# Side-chain swaps in a minibinder for ATP synthase subunit delta

The target is ATP synthase subunit delta from Fusobacterium nucleatum subsp. nucleatum.

Target sequence: MIKSQVGRRYSKAIFEIAEEKKQVKEIYEMLNSAMVLYRTDKEFKHFILNPLIDNEQKKSVLNEIFGKDNSENLNILLYILDKGRMNCIKYIVAEYLKIYYRKNRILDVKATFTKELTDEQKKKLIDKLSQKTGKEINLEIKIDKDILGGGIIKIGDKIIDGSIRRELDNWRKS

Starting binder sequence: MSVEEYFIKVTVRELSEKYGYKEEDVIRIIKKHGFDAFDFAFFIENGKVEDLSGEDKELVQEVRKNYLNQ

A model of the two together, with the target as the first chain:
């Protein structure tokens, strides 16, 4: 899908800019704020996506919203707008984070369970994942009572099964 | 370096590493035909070559042939 390919390639270029400027966190915060606004404010989204609105007007609005706190990095958002890729902002931010975590040896893990884990269970899961991957684990947990087998663990787009799934099944029995 | 220049740099490096293009050939094709660097990468992988001519078309077709045969 072109949006995910845009996300992967745009994030690589933007991350390289961010490393050169030593502003990886600041650029993430700007991009994430733009992504949140795009997704949560329908008026902003419709304004950005309207092909009848002049790009200079869109740039003026972006500068008004982000320019004060991001004056040296705003040109990155303006570039995304100029290329007509603001509709890919979600994918750009997601791929940017993947690059950040990979370079900082932090692995983002999304796990879905039928019920909430105790703090001890979370710690054991983090420790097991860290042991298997050699990385620090950033664990995001979602509850979905309708799933089978007690849990699903994703790293990126892959669903992990095997020894981790057996470990989860043991916790459910205990 | 401008944002555009970073996008060209990263794209050229990726194409060179993945498909074996010479970086100067990629830059020349992008500039000669007015491609956006990112769109050129998609063009190589998925696009039509009718808008190219001569040795540029042959080079692109050869790289795509090797990519599809892998």

All structures and effects on binding are computed predictions, untested by experiment.

## 1. Phe42Tyr

The starting binder is our first template, the best design so far. Its Phe42, in helix 3, rests against target Ile2 and Gln5. Swapping in tyrosine is expected to help, and Tyr42 joins the template. The ring keeps both partners, so the contacts do not explain the gain, though a hydroxyl may suit this partly polar spot.

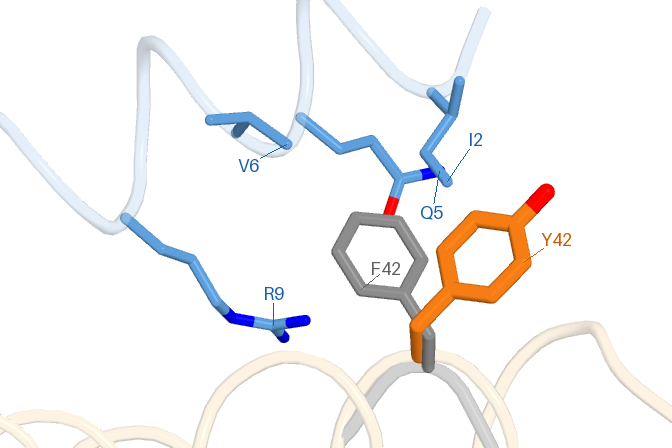
Phe42Tyr, with the old side chain gray, the new one orange, and target Ile2, Gln5, Val6 and Arg9 blue. In every panel, a dashed line is a polar contact in that particular model; the text goes by what most predictions agree on, which may be fewer bonds.

## 2. Glu45Asp

Binder Glu45, in helix 3, forms a salt bridge with target Arg9. With aspartate, the design is predicted to bind worse, and the template stands. The bridge survives, but binder Phe38 trades target Tyr10 and Arg85 for Met1, and binder Asp36 no longer lies against target Lys83. The shorter acid may shift helix 3 in this template.

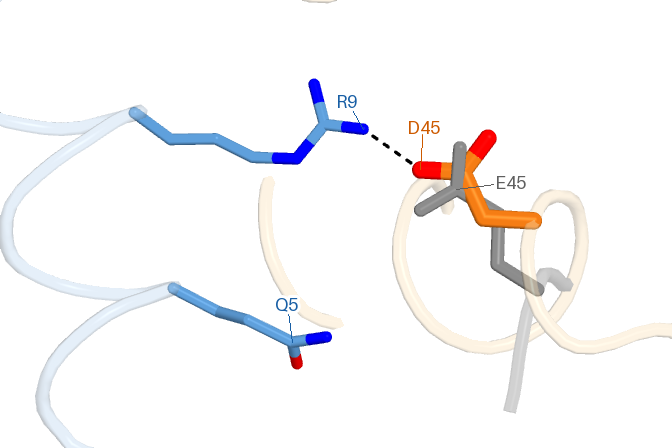
Glu45Asp beside target Gln5 and Arg9.

## 3. Val49Phe

Val49 sits in a binder loop and makes no lasting contact with the target. Predicted binding is about the same, so valine stays. Phenylalanine also finds no partner, and the contacts that shift elsewhere apparently add up to little.

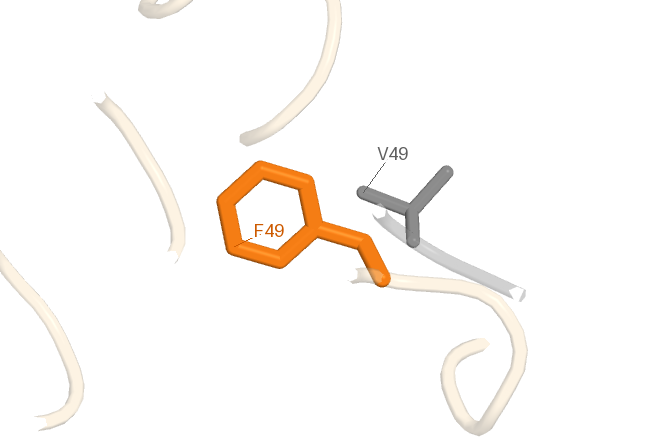
Val49Phe, with the old binder overlaid on the new pose and no target residue near enough to draw.

## 4. Arg13Glu

Arg13, in binder helix 1, pairs with target Glu16. Reversing its charge is expected to hurt badly, and the swap is dropped. The binder can no longer be placed reliably on the target. A likely cause is that an attraction to Glu16 becomes a repulsion.

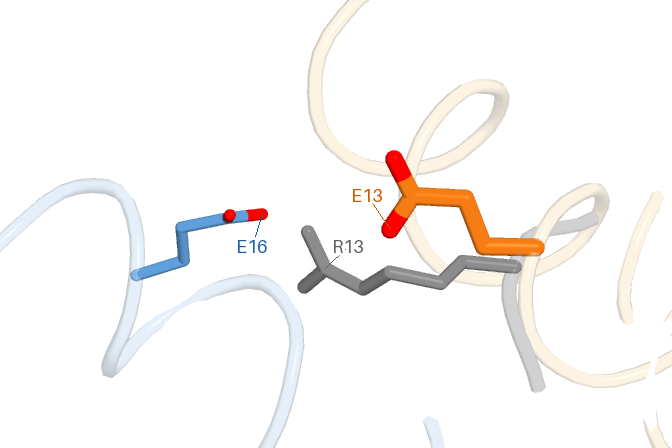
Arg13Glu with target Glu16.

## 5. Glu4Asp/Tyr6Lys/Asn46Phe/Lys65Phe

In helix 1, Glu4 touches and hydrogen-bonds to target Tyr79 and pairs with Lys83, while Tyr6 lies across target Glu16, Ile17 and Glu20. Asn46 in helix 3 grazes target Gln5, and Lys65 in helix 4 has no steady partner.

This design is predicted to bind far worse and is set aside. No dependable bound arrangement emerges. Shortening Glu4 or losing the Tyr6 ring could loosen helix 1, but the four effects cannot be separated.

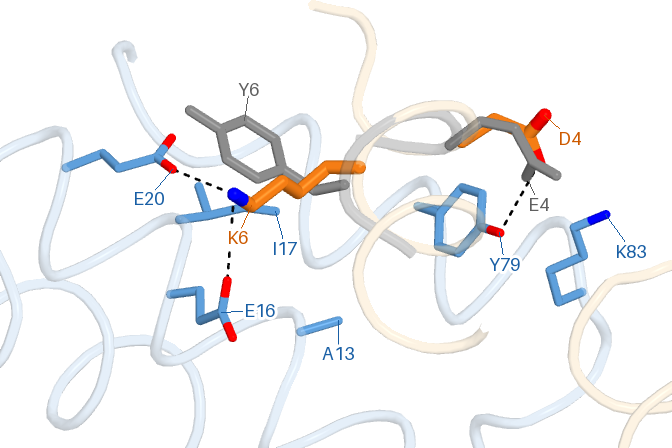
Tyr6Lys and Glu4Asp with target Ala13, Glu16, Ile17, Glu20, Tyr79 and Lys83.

## 6. Phe7Met

Phe7, in helix 1, nestles among target Tyr10, Ala13, Ile14 and Tyr79. The methionine version is predicted to bind better and becomes the template. Met7 keeps all those partners except Ile14. Its flexible chain may settle more easily into this hydrophobic patch, though the contacts alone show no advantage.

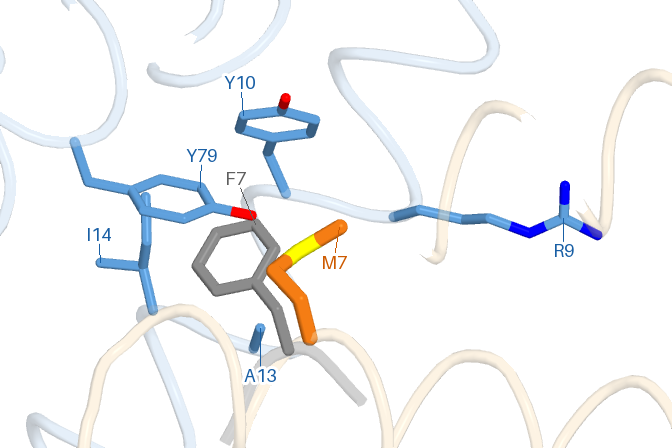
Phe7Met among target Arg9, Tyr10, Ala13, Ile14 and Tyr79.

## 7. Phe38Ala

From helix 3, Phe38 reaches target Gln5, Val6, Arg9, Tyr10 and Arg85. Alanine is expected to hurt, so the template keeps the ring. Ala38 touches only Arg9. A methyl group probably leaves too much of this surface uncovered, and new contacts elsewhere, including a salt bridge from binder Lys9 to target Glu20, do not appear to compensate.

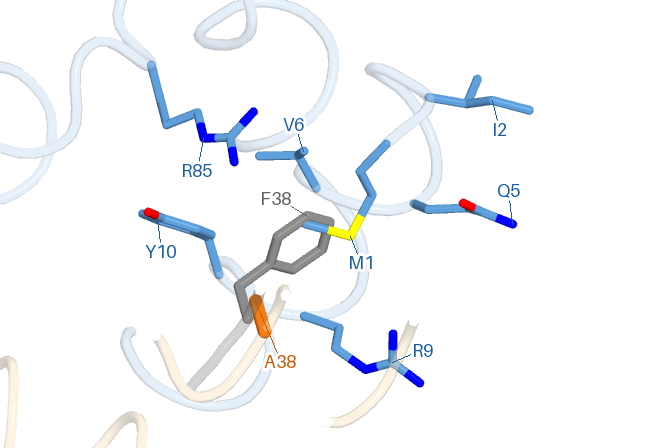
Phe38Ala with target residues including Gln5, Val6, Arg9, Tyr10 and Arg85.

## 8. Arg64Lys

Binder Arg64 lies in helix 4, off the interface. The swap is expected to make little difference and is not kept. Lysine preserves the charge and likewise misses the target, which fits a neutral result, although binder Asp36 gains a salt bridge to target Arg85.

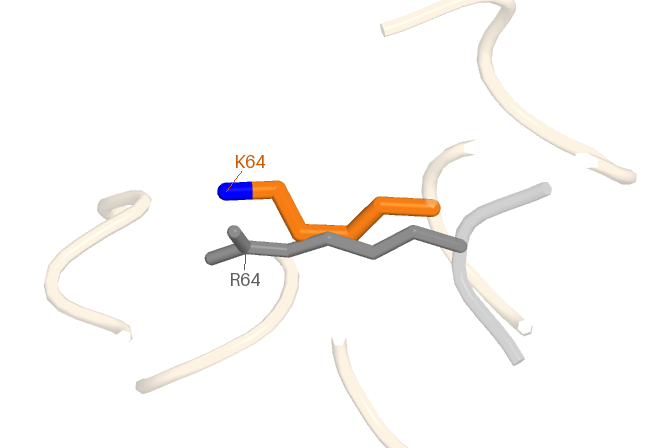
Arg64Lys, with no target residue close enough to show.

## 9. Met7Phe/Val12Ala/Glu45Asp/Val49Phe

Binder Met7 touches target Tyr10, Ala13 and Tyr79, and binder Glu45 pairs with target Arg9. Val12 in helix 1 and Val49 in the loop have no regular target partners. Together the swaps are expected to help, and all four enter the template.

Phe7 regains target Ile14, Asp45 keeps its bridge, and binder Ala41 meets target Arg9, while binder Glu14 loses its bridge to target Arg8. Earlier predictions put Phe7 below methionine, Asp45 below glutamate, and Phe49 level with valine. Ala12 or an interplay among the swaps may account for the gain, but no design isolates the cause.

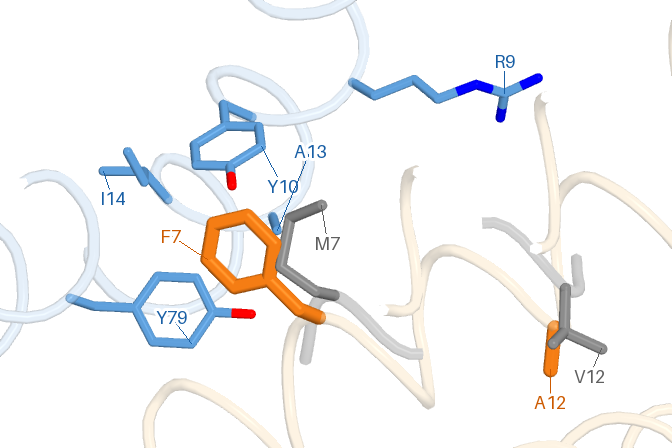
Met7Phe and Val12Ala with target Arg9, Tyr10, Ala13, Ile14 and Tyr79.

## 10. Ile44Val

Ile44, in binder helix 3, does not consistently touch the target. Trimming it to valine is expected to hurt, so isoleucine remains. Val44 makes no steady contact either. Elsewhere, binder Tyr6 loses a hydrogen bond to target Glu20, while binder Glu14 regains target Arg8. The missing methyl group may matter indirectly, through the binder's own packing.

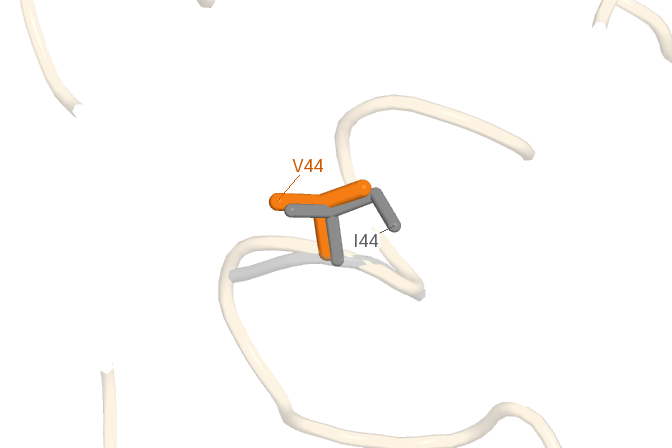
Ile44Val, with no target residue within drawing range.

## 11. Tyr42Thr

In the current template, Tyr42 leans on target Gln5. The threonine design is predicted to bind worse and is discarded. Thr42 only brushes target Arg9, binder Ala41 loses that same arginine, and the hydrogen bond from binder Tyr6 to target Glu20 disappears. Threonine keeps a hydroxyl, so the ring's size and reach probably matter.

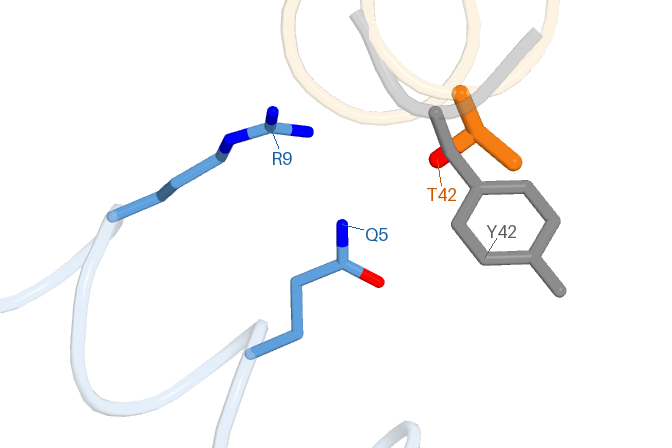
Tyr42Thr near target Gln5 and Arg9.

## 12. Glu4Asp/Ile29Ala/Asp45Met/Gly54Glu

Binder Glu4 rests on target Tyr79, and binder Asp45 bridges to target Arg9. Ile29 in helix 2 and Gly54 in a loop lie outside the interface. The combination is expected to hurt greatly, leaving the template unchanged.

The modeled complex is too uncertain to read contacts from. Methionine cannot form the salt bridge, and Ala29 may weaken the fold. Glu4Asp also appears in design 5, but is never tested alone.

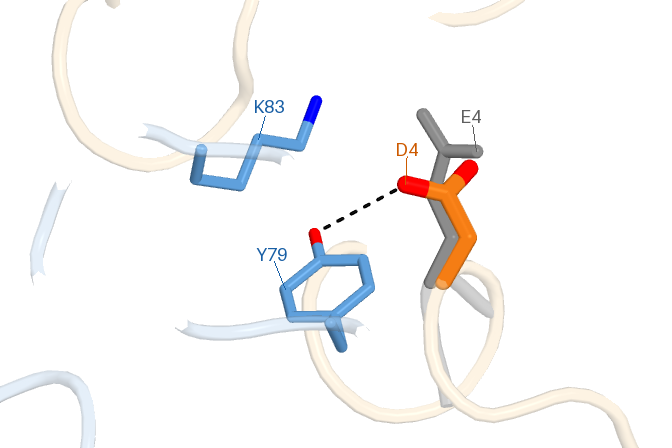
Glu4Asp with target Tyr79 and Lys83.

## 13. Val3Met/Tyr6Val/Val10Trp/Asp36Tyr

Along helix 1, Val3 fits against target Ile17, Asn75, Ile76 and Tyr79, Tyr6 against target Glu16, Ile17 and Glu20, and Val10 against target Lys12, Ala13 and Glu16. Loop residue Asp36 pairs with target Lys83.

Predicted binding is much worse, and none of the swaps is kept. There is no trustworthy pose to inspect. Larger side chains may crowd the two valine sites, while the other swaps remove a hydrogen-bonding ring and an acid. Any of these could contribute.

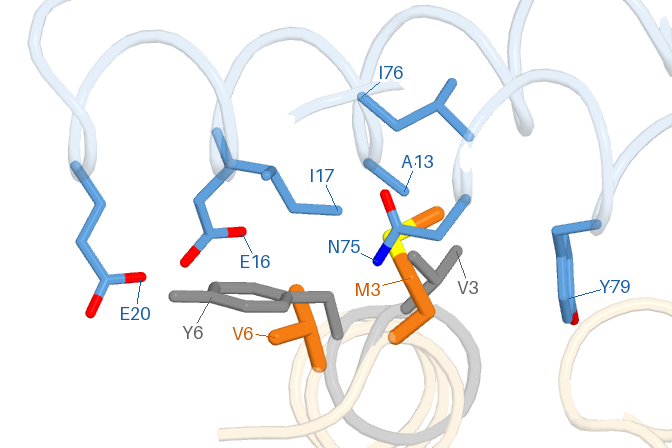
Val3Met and Tyr6Val with target residues including Glu16, Ile17, Glu20, Ile76 and Tyr79.

## 14. Val3Ile/Tyr6Lys/Tyr42Phe/Asp45Glu

Binder Val3 and Tyr6 both touch target Ile17, and Tyr6 also hydrogen-bonds to target Glu20. Binder Tyr42 and Asp45 meet target Gln5 and Arg9, respectively. This design is predicted to bind far worse, so the template holds.

Its position on the target is unresolved. Phe42 and Glu45 were compatible with a defined pose in the starting binder, which casts suspicion on Ile3 or Lys6. Every design that replaces Tyr6 fares very poorly, though always with other swaps present.

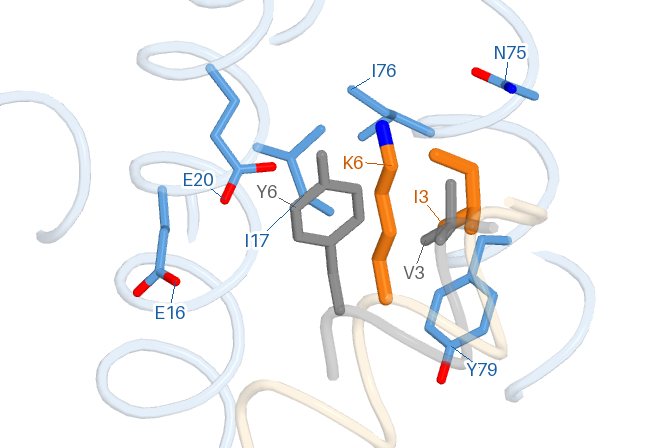
Val3Ile and Tyr6Lys with target Glu16, Ile17, Glu20, Asn75, Ile76 and Tyr79.

## What this target wants from a binder

Design 9 is the best overall, differing from the start by Val12Ala/Phe42Tyr/Glu45Asp/Val49Phe. It is predicted to bind far better than the starting binder, with moderate confidence in the modeled interface.

Final binder sequence: MSVEEYFIKVTARELSEKYGYKEEDVIRIIKKHGFDAFDFAYFIDNGKFEDLSGEDKELVQEVRKNYLNQ

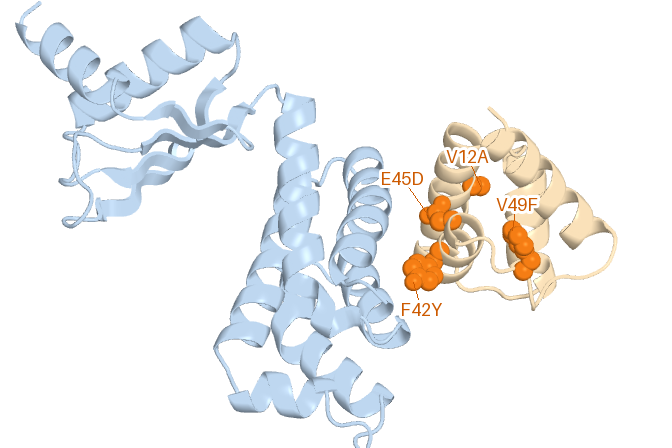
The final complex, with the target pale blue, the binder pale orange, and side chains that differ from the start as orange spheres.

The predictions favor an interface carried by binder helices 1 and 3. Helix 1 presents a largely hydrophobic face of Val3, Tyr6, Val10 and position 7, where phenylalanine serves but methionine does better in the only direct comparison. In helix 3, they favor large rings: phenylalanine over alanine at 38, and tyrosine over phenylalanine or threonine at 42.

Complementary charges surround these contacts. Binder Lys9 and Arg13 face target Glu16, while binder acids at 14 and 45 meet target Arg9, and those at 36 and 39 meet target Lys83 and Arg85.

The predictions argue against an acid at binder position 13, small residues at 38 or 42, and trimming Ile44, even though it lies off the interface. Replacing Tyr6, shortening Glu4 and enlarging Val3 or Val10 also look risky, but that evidence comes only from combined swaps.